The target was a thioredoxin family protein from Cyanophyceae.

Target sequence: MMAMADLSWPALTLITRQGCCLCEGLQERLEALDPAPPLQCVDVDGDAQLQARFGLEVPVLMTASGEVLARVPPRLSGDRLADWLQRSLNSSNSA

Starting minibinder, 65 residues: SEEEERAIARREVRRMKKFIREFLSQDLSPEVRRERKRFLRKQIEFFRESFGNDEAARELLALLD

All structures and binding effects described here were computed predictions, and none was measured.

## Variant 1: Phe46Ile

The first mutation, Phe46Ile in the binder's second helix, made the modelled interaction stronger. Isoleucine lay against target Leu22, Arg71 and Pro74, just as phenylalanine had, while binder Met16 gained contact with target Leu22. A smaller hydrophobic side chain may have let the helices settle more comfortably on this patch. This variant became the current lead.

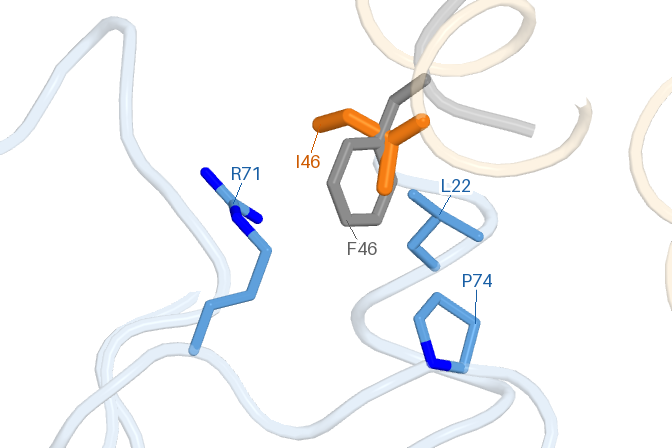
Phe46Ile is shown with the old side chain in gray, the new one in orange, and target Leu22, Arg71 and Pro74 in blue. Each close-up shows one of several predicted models, with close polar atoms joined by dashes; the text counts only contacts that most of the models share.

## Variant 2: Ile8Thr, Glu12Asn, Arg15Lys

With Ile8Thr, Glu12Asn and Arg15Lys together in the first helix, predicted binding was weaker. Binder position 8 lost its glancing contacts, and Asn12 came to rest on target Cys21. Lys15 also touched that cysteine but lacked arginine's salt bridges to target Glu24 and Glu28. Keeping the positive charge had not preserved the pairing, a plausible though unisolated cause of the decline. The mutations were dropped.

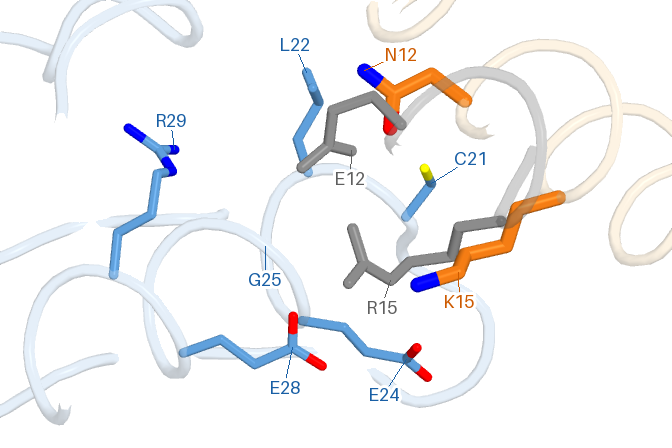
Arg15Lys and Glu12Asn are shown near target Cys21, Leu22, Glu24 and Glu28.

## Variant 3: Glu12Leu, Phe19Asp, Ser50Asp

Combining Glu12Leu, Phe19Asp and Ser50Asp left predicted binding about the same. Leu12 made hydrophobic contact with target Cys21 and Leu22, which glutamate had only grazed, and Asp50 formed a salt bridge with target Arg75. Asp19, however, gave up most of the phenyl ring's contact with target Gly19, Cys20, Cys21 and Glu24. Gains and losses may have cancelled, and the current lead stayed.

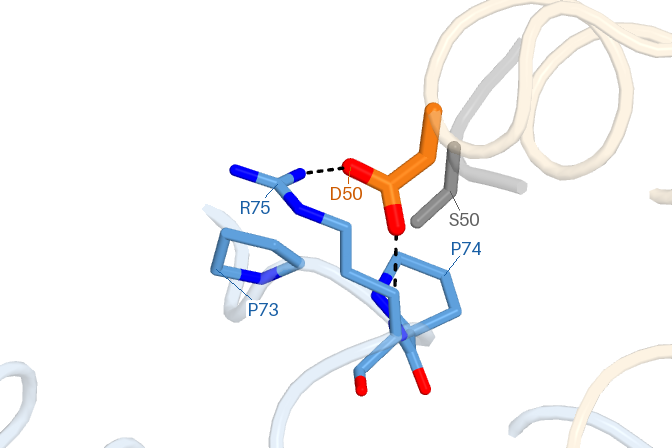
Ser50Asp is shown beside target Pro73, Pro74 and Arg75.

## Variant 4: Gln43Asn

Shortening a second-helix side chain with Gln43Asn made the modelled interaction much weaker. Glutamine had hydrogen-bonded to the backbone of target Cys21 and Leu22, whereas asparagine held on to Leu22 alone. Both residues end in an amide, so the missing methylene probably left that group poorly placed against the target backbone. Gln43 was retained.

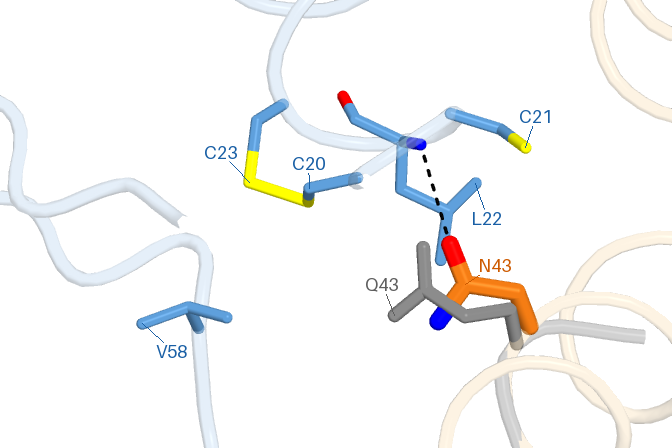
Gln43Asn is shown with target Cys20, Cys21, Leu22, Cys23 and Val58.

## Variant 5: Ile8Glu, Phe39Ser, Ile46Lys

Ile8Glu, Phe39Ser and Ile46Lys came next, and predicted binding was far weaker. The binder could not be placed reliably, so its new contacts were unknown. In the current lead, Phe39 covered target Arg17, Cys20, Leu56 and Val58, and Ile46 met target Leu22, Arg71 and Pro74. Losing that hydrophobic surface and putting lysine near an arginine were both likely liabilities, though neither was tested alone. All three mutations were discarded.

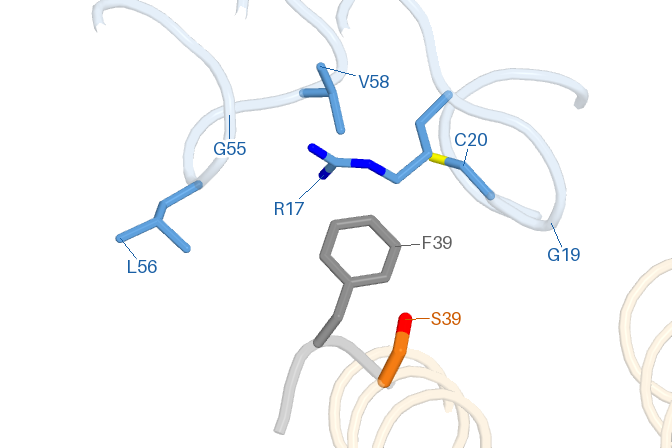
Phe39Ser is shown among target Arg17, Cys20, Leu56 and Val58.

## Variant 6: Ser50Thr

Ser50Thr, late in the second helix, weakened the modelled interaction sharply. Threonine still touched target Pro74 but lost serine's hydrogen bond to the backbone of target Arg75. Binder Ile46 also came away from target Arg71 and Pro74. The extra methyl group, branching close to the helix backbone, may have crowded a tight spot and disturbed the neighbouring packing. Serine stayed.

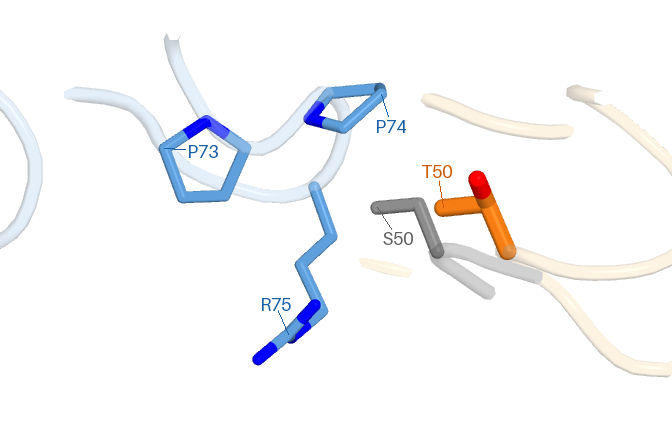
Ser50Thr is shown next to target Pro73, Pro74 and Arg75.

## Variant 7: Glu5Gln, Lys42Tyr, Gln43Phe

The variant carrying Glu5Gln, Lys42Tyr and Gln43Phe had much weaker predicted binding. No trustworthy arrangement of the complex emerged, leaving only the old contacts as clues. Binder Glu5 had paired with target Arg80, and binder Lys42 with target Glu57, and both charges were now gone. Phenylalanine also could not supply Gln43's hydrogen bonds. Any of these losses could have contributed, and the set was rejected.

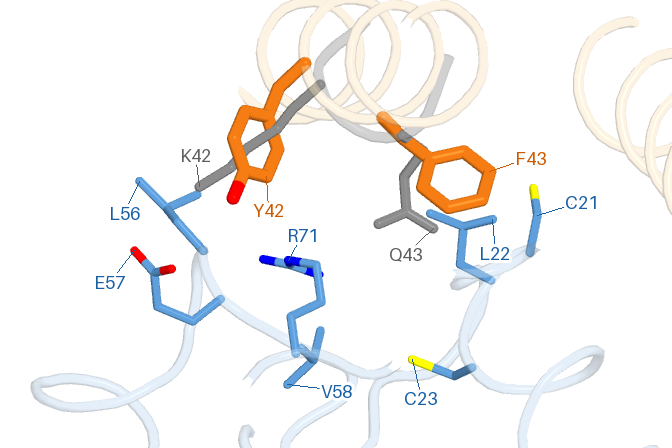
Gln43Phe and Lys42Tyr are shown with the variant laid onto the earlier design's pose, near target Cys21, Leu22, Glu57 and Arg71.

## Variant 8: Arg15Trp

With Arg15Trp in the first helix, the modelled interaction got weaker. Tryptophan kept contact with target Cys21, but its neutral ring could not replace the salt bridges to target Glu24 and Glu28. Together with the earlier lysine variant, this suggested that the acidic patch suited arginine's long reach and broad charged group. The current lead kept Arg15.

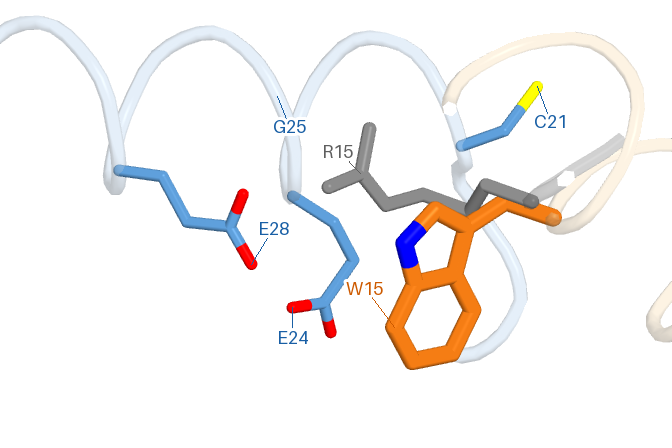
Arg15Trp is shown alongside target Cys21, Glu24, Gly25 and Glu28.

## Variant 9: Glu12Leu, Met16Ala, Leu40Tyr

Glu12Leu, Met16Ala and Leu40Tyr came together, and predicted binding was far stronger. In the first helix, Leu12 settled onto target Cys21 and Leu22, while the smaller Ala16 kept the cysteine contact and gave up the leucine. In the second, Tyr40 hydrogen-bonded to the backbone of target Gly19, which Leu40 had only brushed. Binder Arg15 lost some packing, and binder Gln43 lost its hydrogen bond to target Leu22.

Leucine plausibly suited this nonpolar patch better than glutamate, and alanine may have made room for it. But Glu12Leu had also appeared in variant 3 without a net gain, so no single mutation could take the credit. All three joined Phe46Ile in the current lead.

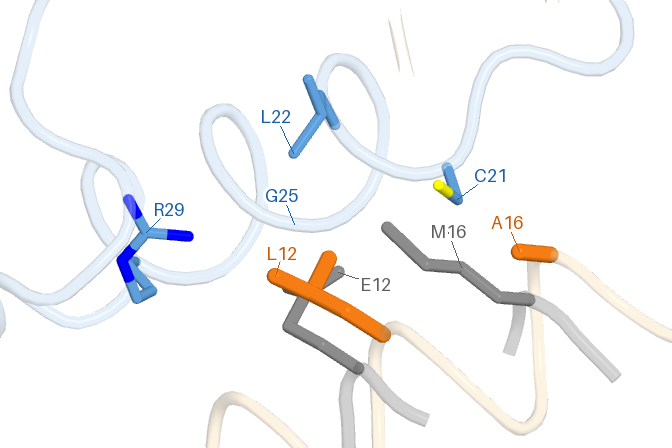
Glu12Leu and Met16Ala are shown with target Cys21, Leu22, Gly25 and Arg29.

## Variant 10: Leu61Tyr

Leu61Tyr, in the third helix, made no appreciable difference to predicted binding. Neither side chain maintained contact with the target, so the added ring and hydroxyl apparently had no partner across the interface. The mutation was not carried forward.

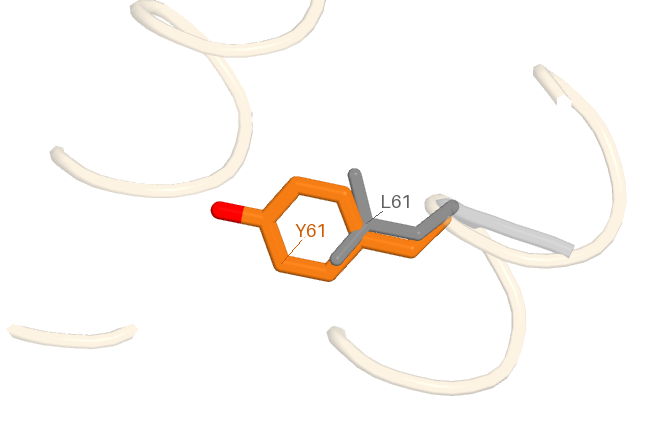
Leu61Tyr is shown with no target residue close enough to be drawn.

## Variant 11: Ser50Ala

After Ser50Ala, the modelled interaction held about steady. Serine in this lead rested on target Pro74 without its earlier hydrogen bond. Alanine kept that contact, and its backbone formed a hydrogen bond with target Arg75. The hydroxyl therefore seemed dispensable here, but with no clear gain the current lead kept serine.

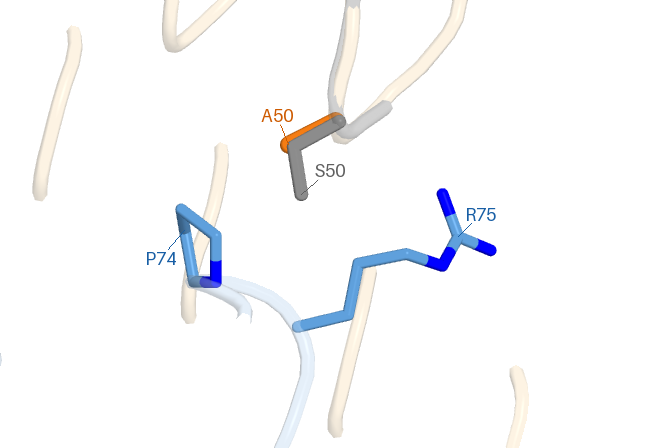
Ser50Ala is shown beside target Pro74 and Arg75.

## Variant 12: Ser50Arg

At the same position, Ser50Arg made predicted binding far weaker. Serine had fitted against target Pro74, but with arginine the complex had no dependable geometry. A long, positive side chain was probably too bulky here and may also have been repelled by target Arg71 and Arg75. That reading fitted the tolerance of alanine and, within a combination, aspartate. The mutation was discarded.

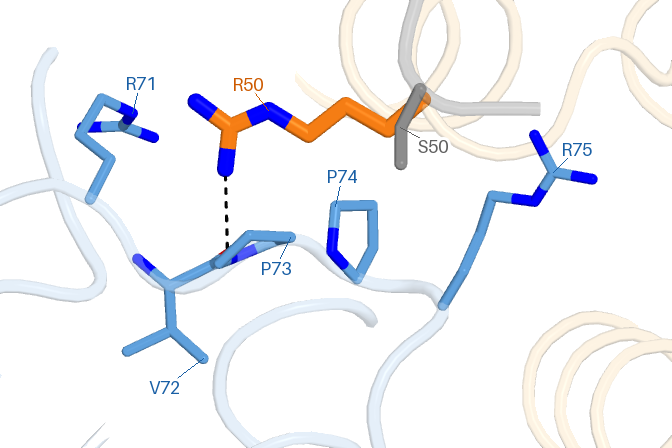
Ser50Arg is shown with the target stretch from Arg71 to Arg75.

## Variant 13: Arg38Glu

Reversing a second-helix charge with Arg38Glu left the modelled interaction essentially unchanged. Both side chains leaned on target Leu56, presumably through their nonpolar stems, and neither formed a salt bridge with the target. The sign of the charge seemed to matter little, and the current lead stood.

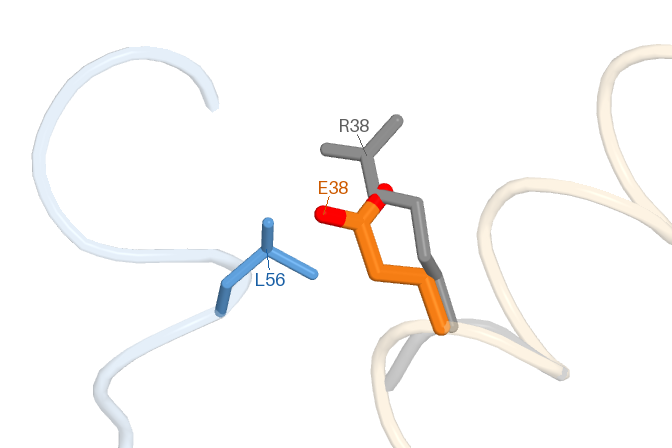
Arg38Glu is shown next to target Leu56.

## Variant 14: Lys37Arg

Lys37Arg, one residue earlier, gave about the same predicted binding. Neither lysine nor arginine engaged the target in a lasting way, and the charge was conserved, which probably explained the indifference. Lysine was retained.

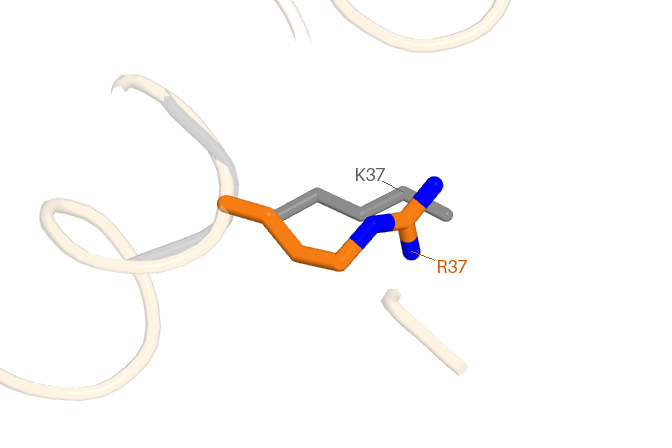
Lys37Arg is shown without target residues, since none lay near enough to draw.

## Variant 15: Phe39Tyr

Adding a hydroxyl through Phe39Tyr made the modelled interaction much weaker. The ring still lay against target Arg17, Cys20, Leu56 and Val58, and it even gained a hydrogen bond to the Val58 backbone. These contacts did not explain the result. One possibility was that burying the hydroxyl cost more, in crowding or lost hydration, than the bond repaid. Phe39 stayed.

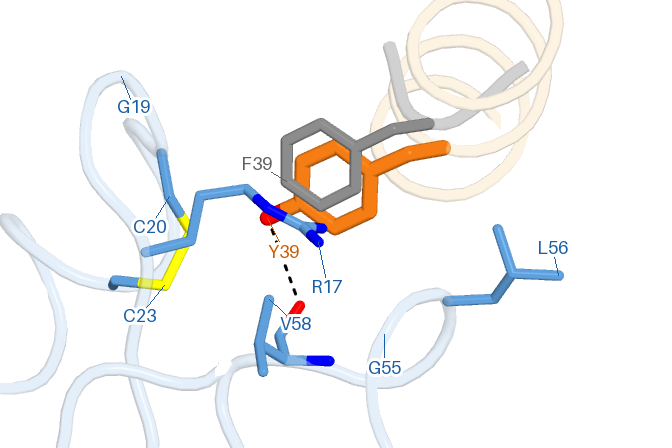
Phe39Tyr is shown among target Arg17, Cys20, Leu56 and Val58.

## Variant 16: Arg11Thr, Phe19Asp, Pro30Gly

With Arg11Thr, Phe19Asp and Pro30Gly, predicted binding hardly moved. Thr11 lacked arginine's salt bridge to target Glu28, and binder position 30 stayed out of contact. Asp19 kept touching target Gly19 and traded the ring's broader coverage for a hydrogen bond to the backbone of target Cys21. That bond may have offset the losses, or the lost contacts may have mattered little. None of the mutations was kept.

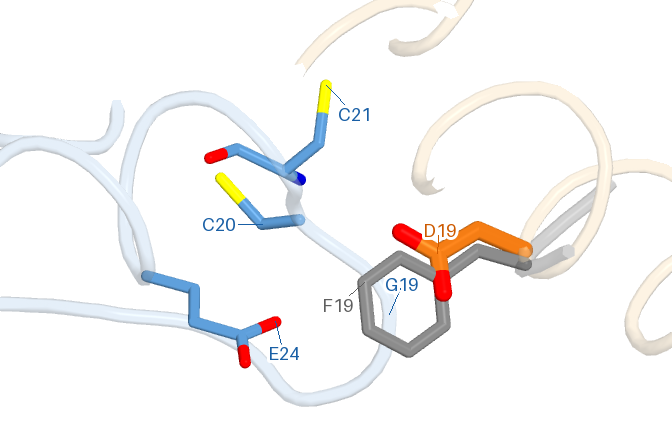
Phe19Asp is shown near target Gly19, Cys20, Cys21 and Glu24.

## Variant 17: Arg11Lys, Glu35Asn, Phe51Ile

Arg11Lys, Glu35Asn and Phe51Ile together weakened the modelled interaction. Lys11 preserved the salt bridge to target Glu28, and binder position 35 lost only a faint contact with target Gln51. Binder Phe51 had lain across target Pro74 and Arg75, whereas isoleucine merely skimmed the arginine. Aromatic faces suit proline rings and arginine side chains, making Phe51Ile the likeliest cause, though it was not isolated. The current lead remained.

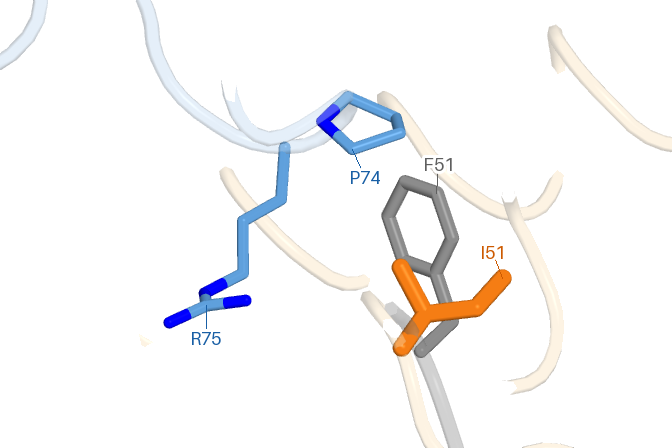
Phe51Ile is shown beside target Pro74 and Arg75.

## Variant 18: Phe19Asp, Lys37Arg, Arg38Glu

Bringing together Phe19Asp, Lys37Arg and Arg38Glu produced no clear shift in predicted binding. Asp19 again exchanged ring packing for a hydrogen bond to the backbone of target Cys21. Binder Arg37 stayed clear of the interface, and Glu38 still met target Leu56. Binder Arg15 lost its salt bridge to target Glu24 but kept the one to Glu28, suggesting that a partial loss was tolerable. The variant was set aside.

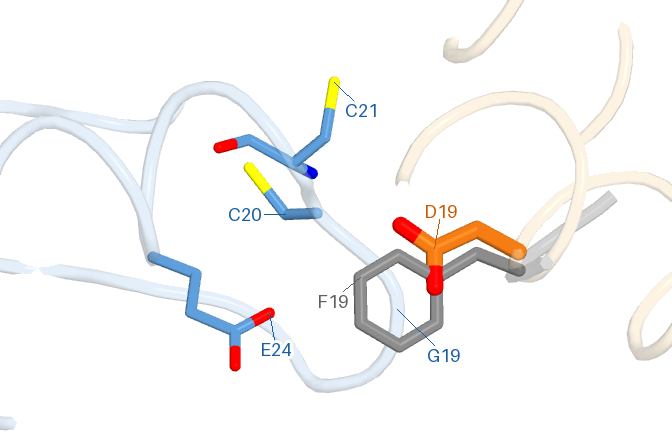
Phe19Asp is shown in this variant with target Gly19, Cys20, Cys21 and Glu24.

## Variant 19: Phe19Tyr

Phe19Tyr left the modelled interaction at about the same strength. Tyrosine stayed against target Gly19, Cys21 and Glu24 and hydrogen-bonded to that glutamate, but it lost contact with target Cys20. The new bond may have offered little over bonding to water, and the mutation was not adopted.

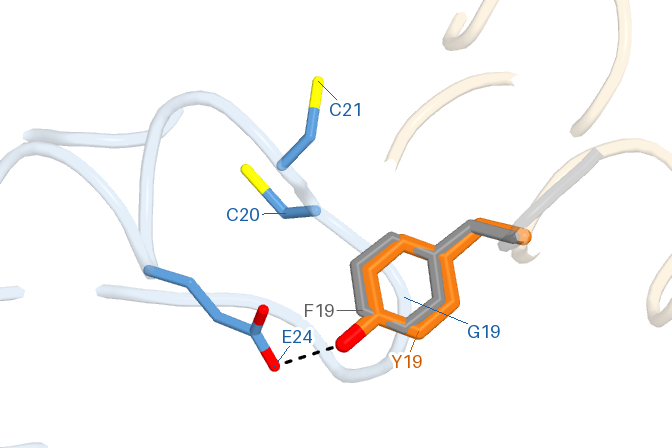
Phe19Tyr is shown alongside target Gly19, Cys20, Cys21 and Glu24.

## The final design and what the predictions favored

The best design overall was variant 9, which carried Glu12Leu, Met16Ala, Leu40Tyr and Phe46Ile. Its predicted binding was far stronger than that of the starting design.

Final sequence: SEEEERAIARRLVRRAKKFIREFLSQDLSPEVRRERKRFYRKQIEIFRESFGNDEAARELLALLD

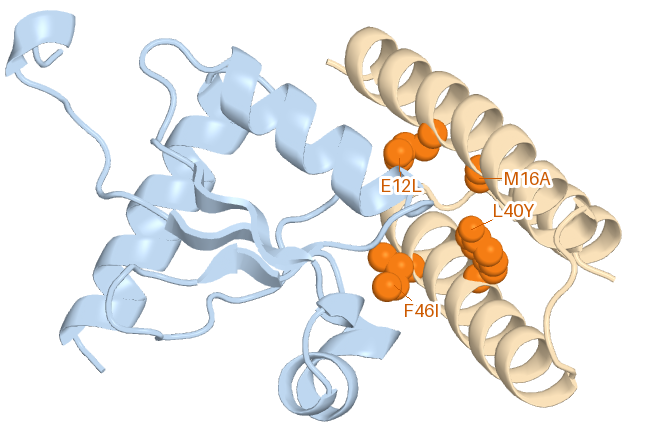
The whole final complex is shown with the target in pale blue, the binder in pale orange, and side chains that differ from the start as orange spheres.

The predictions favored well-fitted hydrophobic side chains around target Cys20, Cys21 and Leu22. On the binder, that meant phenylalanine at 39, isoleucine at 46, and leucine at 12 in combination with alanine at 16 and a hydrogen-bonding tyrosine at 40. They also favored glutamine at 43, apparently for its reach to the target backbone, which it met at Val58 in the final model.

Against target Pro74 and Arg75, the models preferred a small serine or alanine at binder position 50 and probably an aromatic ring at 51. Opposite target Glu24 and Glu28, they preferred arginine at 15. Binder Glu5 and Lys42 supplied further salt bridges whose separate value was untested, while positions 19, 37, 38 and 61 tolerated the replacements tried.

The changes to avoid in the binder, according to these predictions, were shortening Gln43, giving up Arg15's pairing with the acidic patch, putting threonine or arginine at 50, and adding polarity at 39, even when it brought a new hydrogen bond.